# Mutating a minibinder against a PUA domain-containing protein

The target is a PUA domain-containing protein from Nanoarchaeota. The surface that the binder covers combines helices, loops and a stretch of strand, and it presents aromatic and aliphatic side chains alongside charged ones. The binder is a helical protein of 65 residues.

Target sequence: MKSLDKKSRKNLIEILKNNYKIECEKLKNENIFLDEENNIYIYNNIPIAFIKDNKIYPTIFLINECETNMNYIKVNIGAKEKILNGADVFRPGIIEFSDFKKDEIILIISEDDKLLAIGRALYDSNDAIKMEKGKIIENIHYYGDKITKYYLNKIKN

Starting binder: QEEDEEGEFTEAQIGEIFIGFQDVESEEELEAYLEDLRRRYGAENVEAFFPEEFLRSFRRRLRRR

Here is the predicted structure of the unmutated complex.
């Protein structure tokens, strides 16, 4: 695990702000570490971002710590359990869309307003809303996944 | 044998535990939730489950409300 240099820390913060609308004042003057083996960025023992397919993504734990204005879908209760097991989101499970574009990372929120996961939009929301079936959102990171287990295991002892 | 990976919690249990905090709106509700978890899973398991910073950060958020 290596502490980020000043340039790398600024780059991460800029990505979070510009690509994900996440603004976090606490990150600016604090050490951020990269676990290069697991491709996870860590701030104050919290995994805040991760690298997948050469792209940086925020964690749901960072989203809980900072002000965000991310777009979203809302899913029915029947979809909740599947999403928490890593399933992608299909059109019939979606009951509400915010306004997002293809490839945007968005929040997956349950009908009772619980954040479940983040995912990648496979269509513009305007196109997805017209569909009757098919995969709409790729599940990227959800409560209970490998990153969640990493968080729990790193402080085990 | 059960799917025990040293953590004593399944992936689904971990997810549901974290999501349950989203219903907690006061310190009183937090203590009730933690007590419910202890009853269901055992006090030692619950104590070992949460990263120290998670609960501390969560309590700070409750106070801001």
């Amino acid at each position: 695990m290596k502490s980020l240099d000043k340039k790398s820390r600024k780059n991460l913060i800029e990505i979070l702000k510009n690509n994900y609308k996440i603004e976090c004042e606490k990150l600016k003057n604090e050490n951020i570490f990269l676990d290069e083996e697991n491709n996870i960025y860590i701030y104050n023992n919290i995994p805040i971002a991760f690298i997948k397919d050469n792209k940086i993504y925020p964690t749901i734990f960072l989203i809980n710590e900072c002000e965000t204005n991310m777009n979203y879908i809302k899913v029915n209760i029947g979809a909740k359990e599947k999403i928490l097991n890593g399933a992608d989101v299909f059109r019939p499970g979606i009951i509400e869309f915010s306004d997002f574009k293809k490839d945007e990372i968005i929040l997956i929120i349950s009908e009772d307003d619980k954040l479940l996961a983040i995912g990648r939009a496979l269509y513009d929301s305007n196109d997805a809303i017209k569909m009757e079936k098919g995969k709409i959102i790729e599940n990227i990171h959800y409560y209970g996944d490998k990153i969640t287990k990493y968080y729990l295991n790193k402080i085990k002892n | 044998q059960e799917e025990d990976e040293e953590g004593e919690f399944t992936e689904a249990q971990i997810g549901e535990i974290f999501i349950g905090f989203q219903d907690v709106e006061s310190e009183e509700e937090l203590e009730a939730y933690l007590e419910d978890l202890r009853r269901r899973y055992g006090a030692e398991n619950v104590e070992a489950f949460f990263p120290e910073e998670f609960l501390r950060s969560f309590r700070r958020r409750l106070r801001r409300r």

Binder helix 2 supplies most of the starting contacts. Its F18 lies against target F61, Y143, T148 and L152, while its E11 and D23 form salt bridges with target K149 and K114, respectively. Farther along the binder, F49, P51 and F54 meet the target's C-terminal region, and R61 pairs with target E65.

All structures and outcomes here are computed predictions, and no binding has been measured. Each mutant is made from the best design so far and compared with it.

## E11Y+F49M

In mutant E11Y+F49M, predicted target binding is diminished. Binder E11 originally hydrogen-bonds to target Y142 as well as pairing with K149, and binder F49, in helix 4, rests on target L152. The mutant cannot be placed reliably, so its contacts are unknown. Losing the negative charge is a plausible cost, but the two mutations cannot be separated.

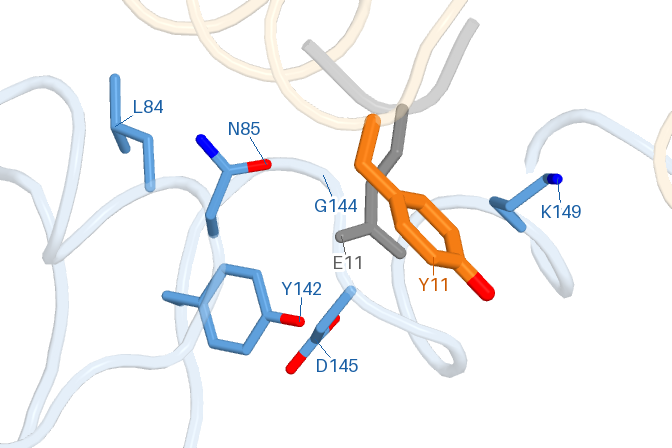
E11Y near target Y142, G144 and K149, with the old side chain gray, the new one orange and target residues blue. In every panel, a dashed line is a polar contact in that particular model; the text counts only contacts that most of the models share.

## E11I+F18Q

Once E11I+F18Q is made, the binder is expected to grip the target more loosely than the starting design does. Again, no dependable bound structure emerges. Isoleucine cannot form the salt bridge to target K149, and glutamine puts a polar amide where a ring met a largely hydrophobic patch. Either change in helix 2 could account for the loss.

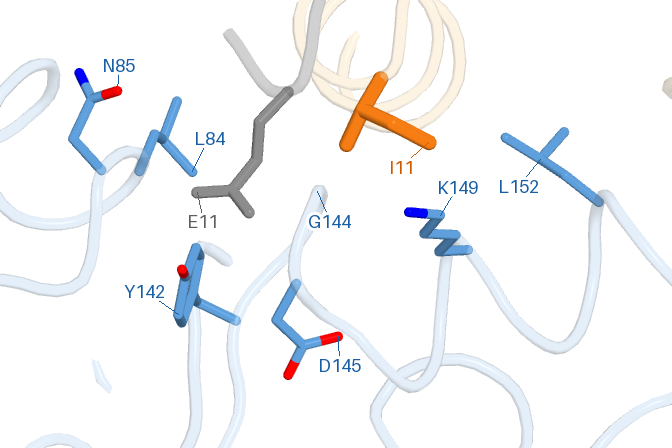
E11I beside target Y142, G144, D145 and K149.

## D23S+F49L

According to the prediction, D23S+F49L binds about as well as the starting design, which is retained. Serine gives up the salt bridge and only grazes target K114, while leucine preserves the contact with target L152. Binder R64 also approaches the similarly charged target K26. Neither the acid at 23 nor the ring at 49 appears essential.

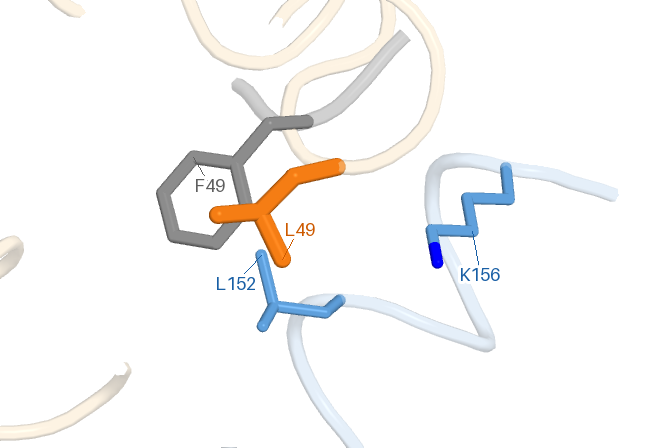
F49L beside target L152 and K156.

## G15N+I19Y

In mutant G15N+I19Y, modelled binding is greatly diminished. In helix 2, binder G15 originally just brushes target Y143 and G144, and binder I19 fits against target L84, K114 and Y143. Both replacements add bulk and may crowd this face of the helix, although the mutant's placement is too uncertain to confirm it.

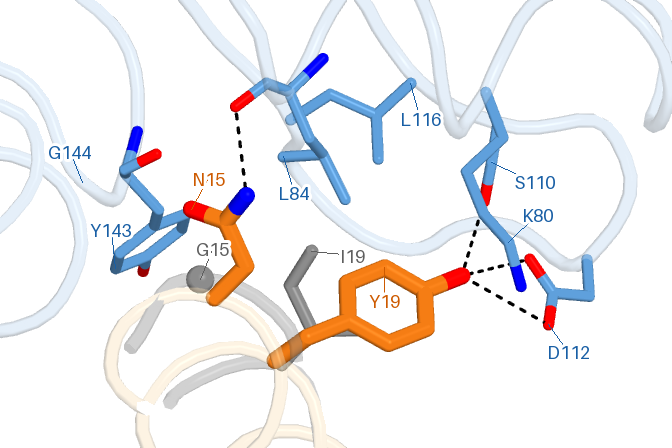
G15N and I19Y among target K80, L84, L116, Y143 and G144.

## Q22E+F54W

With Q22E+F54W, the binder is predicted to grip far more tightly than the starting design does. Binder Q22, in helix 2, lay against target K114 and L115 and hydrogen-bonded to the L115 backbone. Glutamate instead hydrogen-bonds to target N64 and Y143, whose amide and hydroxyl are good donors for a carboxylate. In helix 5, the larger ring of binder W54 keeps the contact with target Y151 and extends to L152.

The surrounding interface shifts too. Binder A12 meets target L84, binder F50 replaces F49 on target L152, and binder P51 reaches target K156. The gain cannot be assigned to either mutation alone, and both are carried forward.

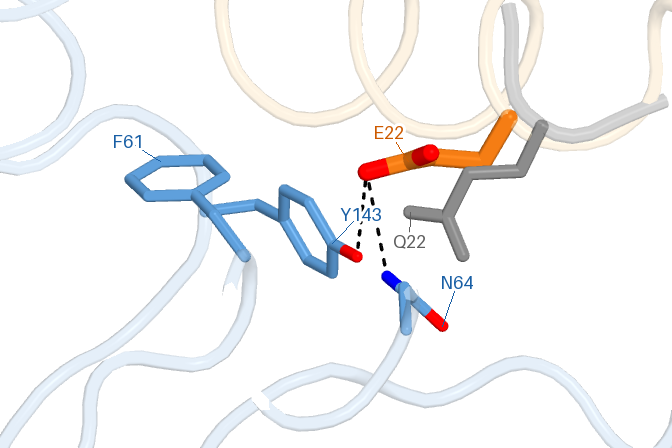
Q22E with target F61, N64 and Y143, the old binder superimposed on the new pose.

## D23K+R61N

The prediction has D23K+R61N binding worse than the best design so far. Lysine at 23 replaces the salt bridge to target K114 with a like charge. In helix 5, binder R61 had touched target I46, paired with E65 and hydrogen-bonded to Y151. The short, neutral asparagine trades all this for a hydrogen bond to the backbone of target N44. New backbone hydrogen bonds from binder A48 and F49 to target K154 apparently do not compensate.

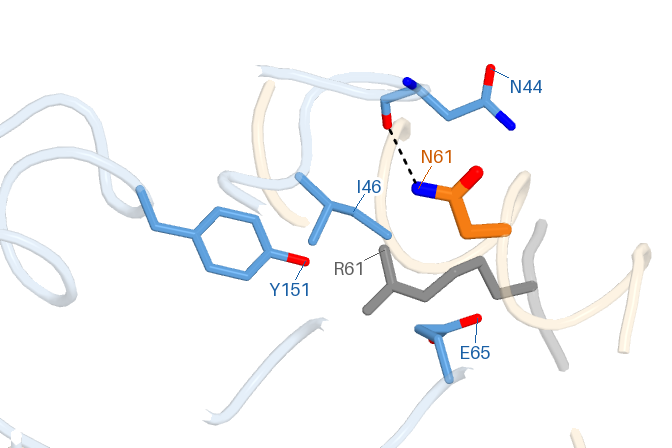
R61N among target N44, I46, E65 and Y151.

## D23Y

In mutant D23Y, predicted binding is preserved. Tyrosine loses the salt bridge but lies against target K114 and hydrogen-bonds to the backbone of L115, while binder I19 gains contact with target L116. The exchange seems roughly even, and D23 stays.

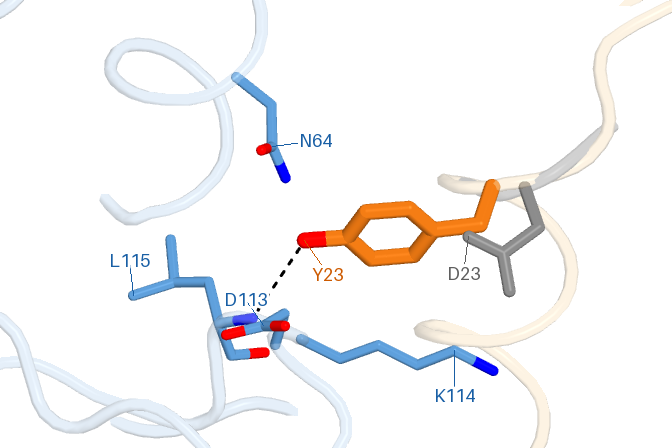
D23Y near target N64, D113, K114 and L115.

## E22D

Once E22D is made, the binder is expected to hold the target far more loosely than the best design so far does. Aspartate retains the charge and the hydrogen bonds to target N64 and Y143. Being one methylene shorter, however, it no longer packs against Y143, and binder A12 loses contact with target L84. This single mutation suggests that reach matters: a shorter acid may satisfy the same partners only at the expense of the helix's fit.

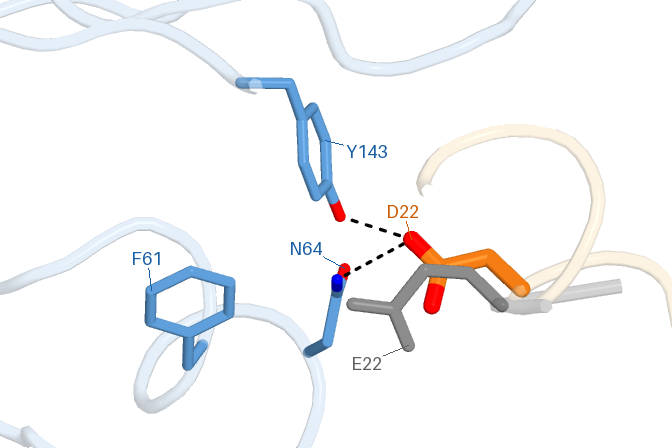
E22D beside target F61, N64 and Y143.

## E53K

According to the prediction, E53K binds much like the best design so far, and it is not kept. Both glutamate and lysine at this helix 5 position rest on target I155. Tolerance of a charge reversal suggests that the contact depends little on charge.

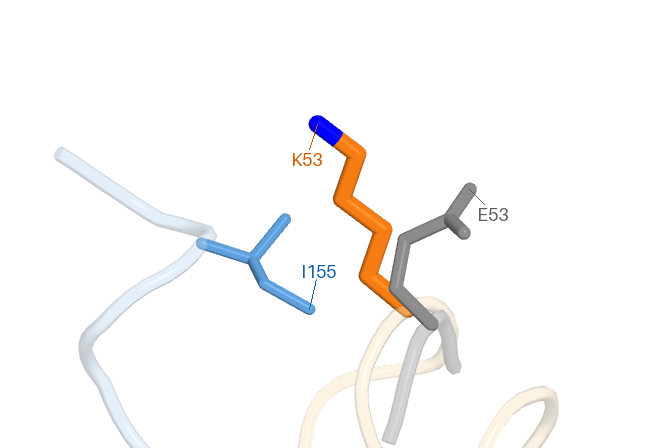
E53K beside target I155.

## F50M+R61Q

In mutant F50M+R61Q, computed binding is diminished. Methionine in the binder loop fails to maintain the contact that F50 made with target L152. Glutamine only skims target I46, E65 and Y151, without arginine's salt bridge or hydrogen bond. Both mutants that replace R61 thus fare worse, which suggests that arginine is useful, though each carries a second mutation.

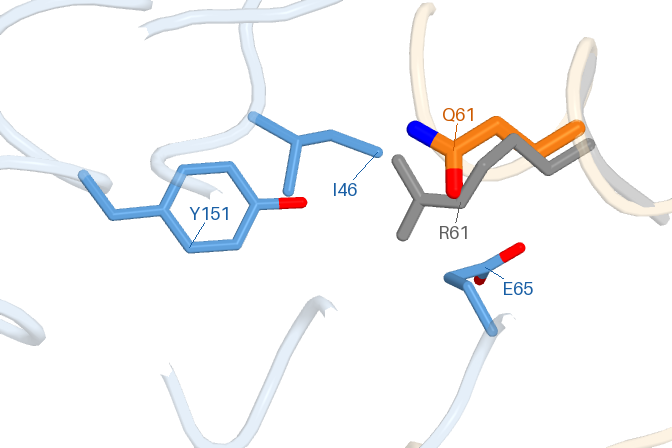
R61Q near target I46, E65 and Y151.

## S57W

With S57W in place, the binder is predicted to grip more tightly than the best design so far does. Serine in helix 5 had no lasting contact with the target, whereas tryptophan reaches target N44, N45, I46 and I155. The broad indole probably buries enough new surface to outweigh the contacts lost between binder P51 and target K156, and between binder E53 and target I155. S57W is carried forward.

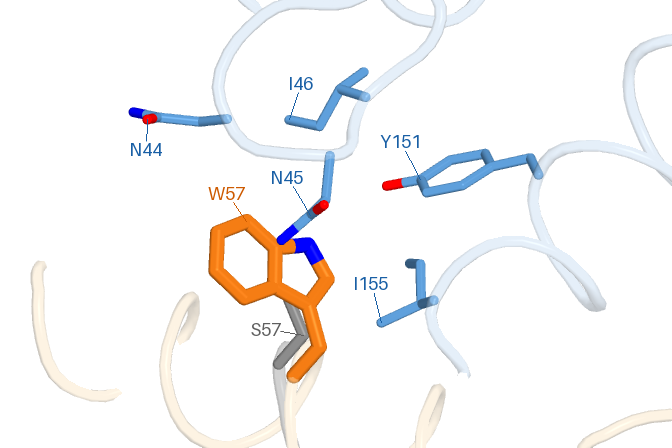
S57W among target N44, N45, I46, Y151 and I155.

## E11D+E53A

The E11D+E53A variant is computed to bind better than the best design so far. Aspartate keeps the hydrogen bond to target Y142 and the salt bridge to K149, and adds packing against G144. Binder E53 had been touching target K156, while alanine nestles against target I155, K156 and N157. Binder E22 also gains packing against target N64. Shorter side chains may allow a closer fit, though their separate contributions are unknown. Both mutations are carried forward.

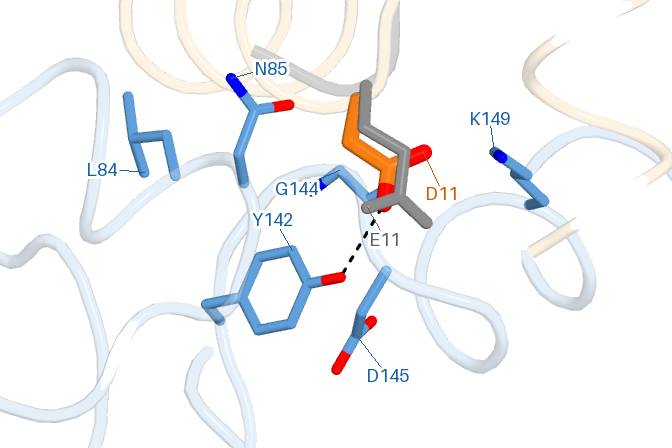
E11D near target Y142, G144, D145 and K149.

## S26T

In mutant S26T, modelled binding is essentially unchanged. Neither serine nor threonine in this binder loop makes a persistent contact with the target, so the added methyl group probably has little to act on. Serine is retained.

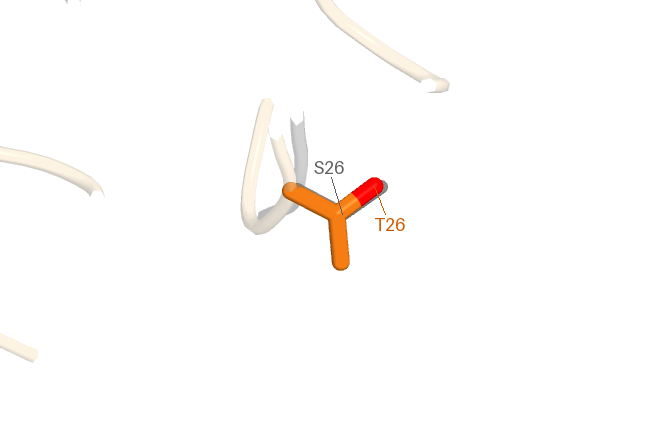
S26T, with no target residue near enough to be drawn.

## A53G+R56H

Once A53G+R56H is made, the expected grip is far looser than that of the best design so far. Glycine loses alanine's packing against the target's last residues, leaving only a glancing contact with target I155. Histidine loses the faint contact of binder R56 with target N157. Binder W57 also leaves target N45, and binder R61 loses its hydrogen bond to target Y151. Glycine may destabilize helix 5, which would explain these wider losses, but histidine could contribute.

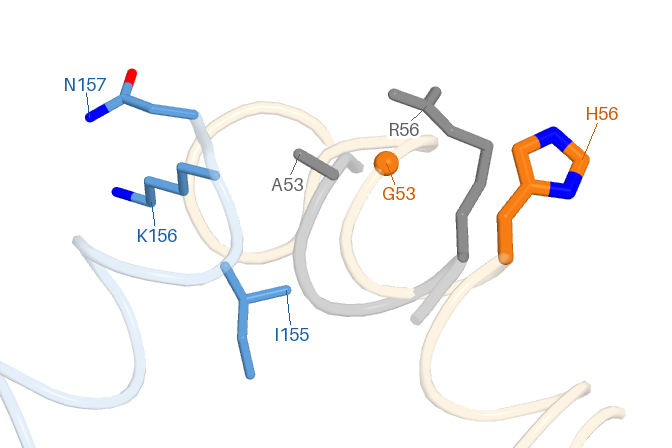
A53G and R56H near target I155, K156 and N157.

## I19L+F50Y

According to the prediction, I19L+F50Y binds far worse than the best design so far. Leucine keeps the contact with target Y143 but loses L84 and K114, while tyrosine still rests on target L152. Binder E22 loses its packing against target N64, and binder R61 its hydrogen bond to target Y151. Because leucine and isoleucine are isomers, the contacts point to side-chain shape at 19, although a cost from the new hydroxyl at 50 cannot be excluded.

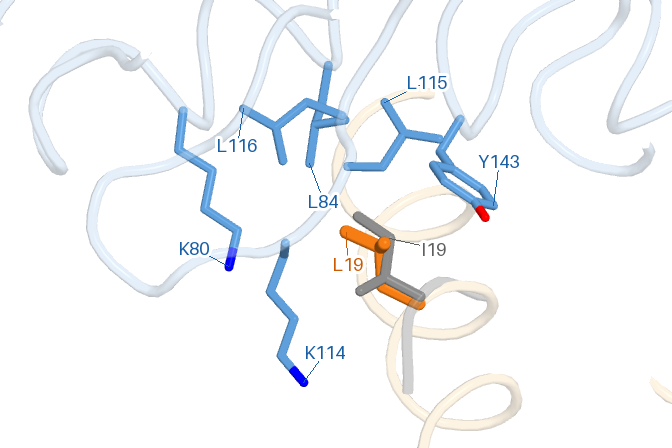
I19L among target L84, K114, L115, L116 and Y143.

## A12V+I14T

In mutant A12V+I14T, predicted binding is sharply diminished. The backbone of binder A12, in helix 2, had hydrogen-bonded to target L84 and N85. Valine touches target E81, L84 and N85 but lacks those bonds. The smaller, more polar threonine keeps isoleucine's contact with target G144 and loses K149. The salt bridge from binder E16 to target K80 also disappears. Valine may hold the helix away from the surface, and reduced packing at 14 may add to the cost.

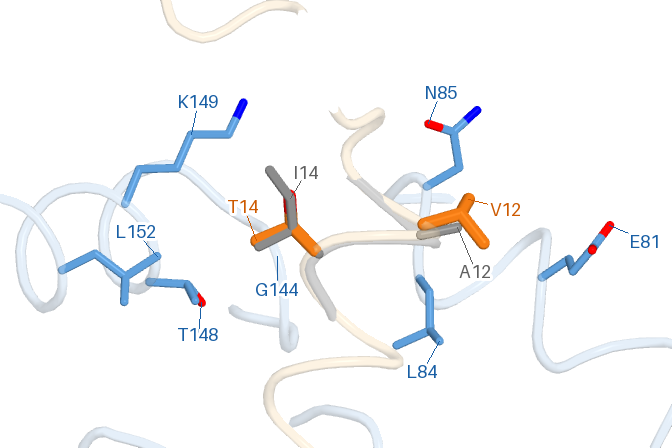
A12V and I14T near target E81, L84, N85, G144 and K149.

## I19Y+R56K

With I19Y+R56K, the binder is expected to grip far more loosely than the best design so far does. No reliable complex is available to show new contacts. Binder I19 had fitted against target L84, K114 and Y143, whereas binder R56 scarcely reached target N157. Both mutants containing I19Y fare much worse, making the bulky tyrosine the likelier cause, although it is never tested alone.

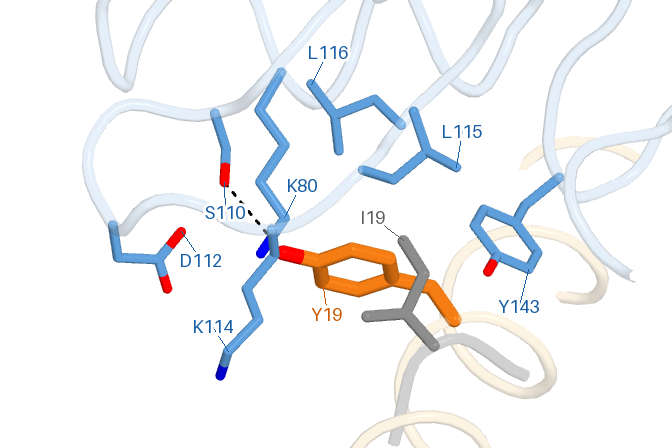
I19Y among target K80, K114, L115, L116 and Y143.

## The resulting design

The best design overall is E11D+Q22E+E53A+F54W+S57W. It is predicted to bind far better than the starting design, and its interface is modelled with confidence.

Final binder: QEEDEEGEFTDAQIGEIFIGFEDVESEEELEAYLEDLRRRYGAENVEAFFPEAWLRWFRRRLRRR

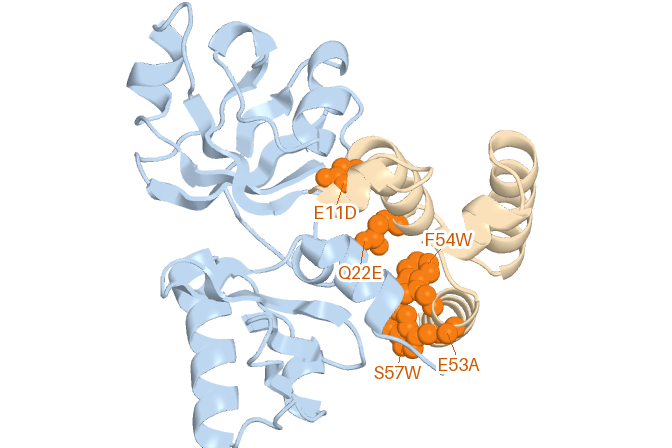
The whole final complex, with the target pale blue, the binder pale orange and side chains that differ from the start as orange spheres.

## What this target wants from a binder

On binder helix 2, the predictions favor hydrophobic I14, F18 and I19 around target Y143 and G144, with a small alanine at 12 whose backbone can approach target L84 and N85. Acids flank this core. Aspartate at 11 pairs with target K149, while position 22 calls for the longer glutamate to engage target N64 and Y143.

On binder helix 5 and the preceding loop, they favor aromatic F50 and W54 against target L152, tryptophan at 57 against target I46 and I155, alanine at 53, and arginine at 61 opposite target E65. Binder positions 23 and 26 tolerate some variation.

Single mutations give the firmest support to choosing tryptophan at 57 and avoiding aspartate at 22. With less certainty, because the mutations come in pairs, the predictions also disfavor added bulk at 12 and 15, polar residues at 14 and 18, leucine or tyrosine at 19, glycine at 53, and loss of the charges at 11 and 61.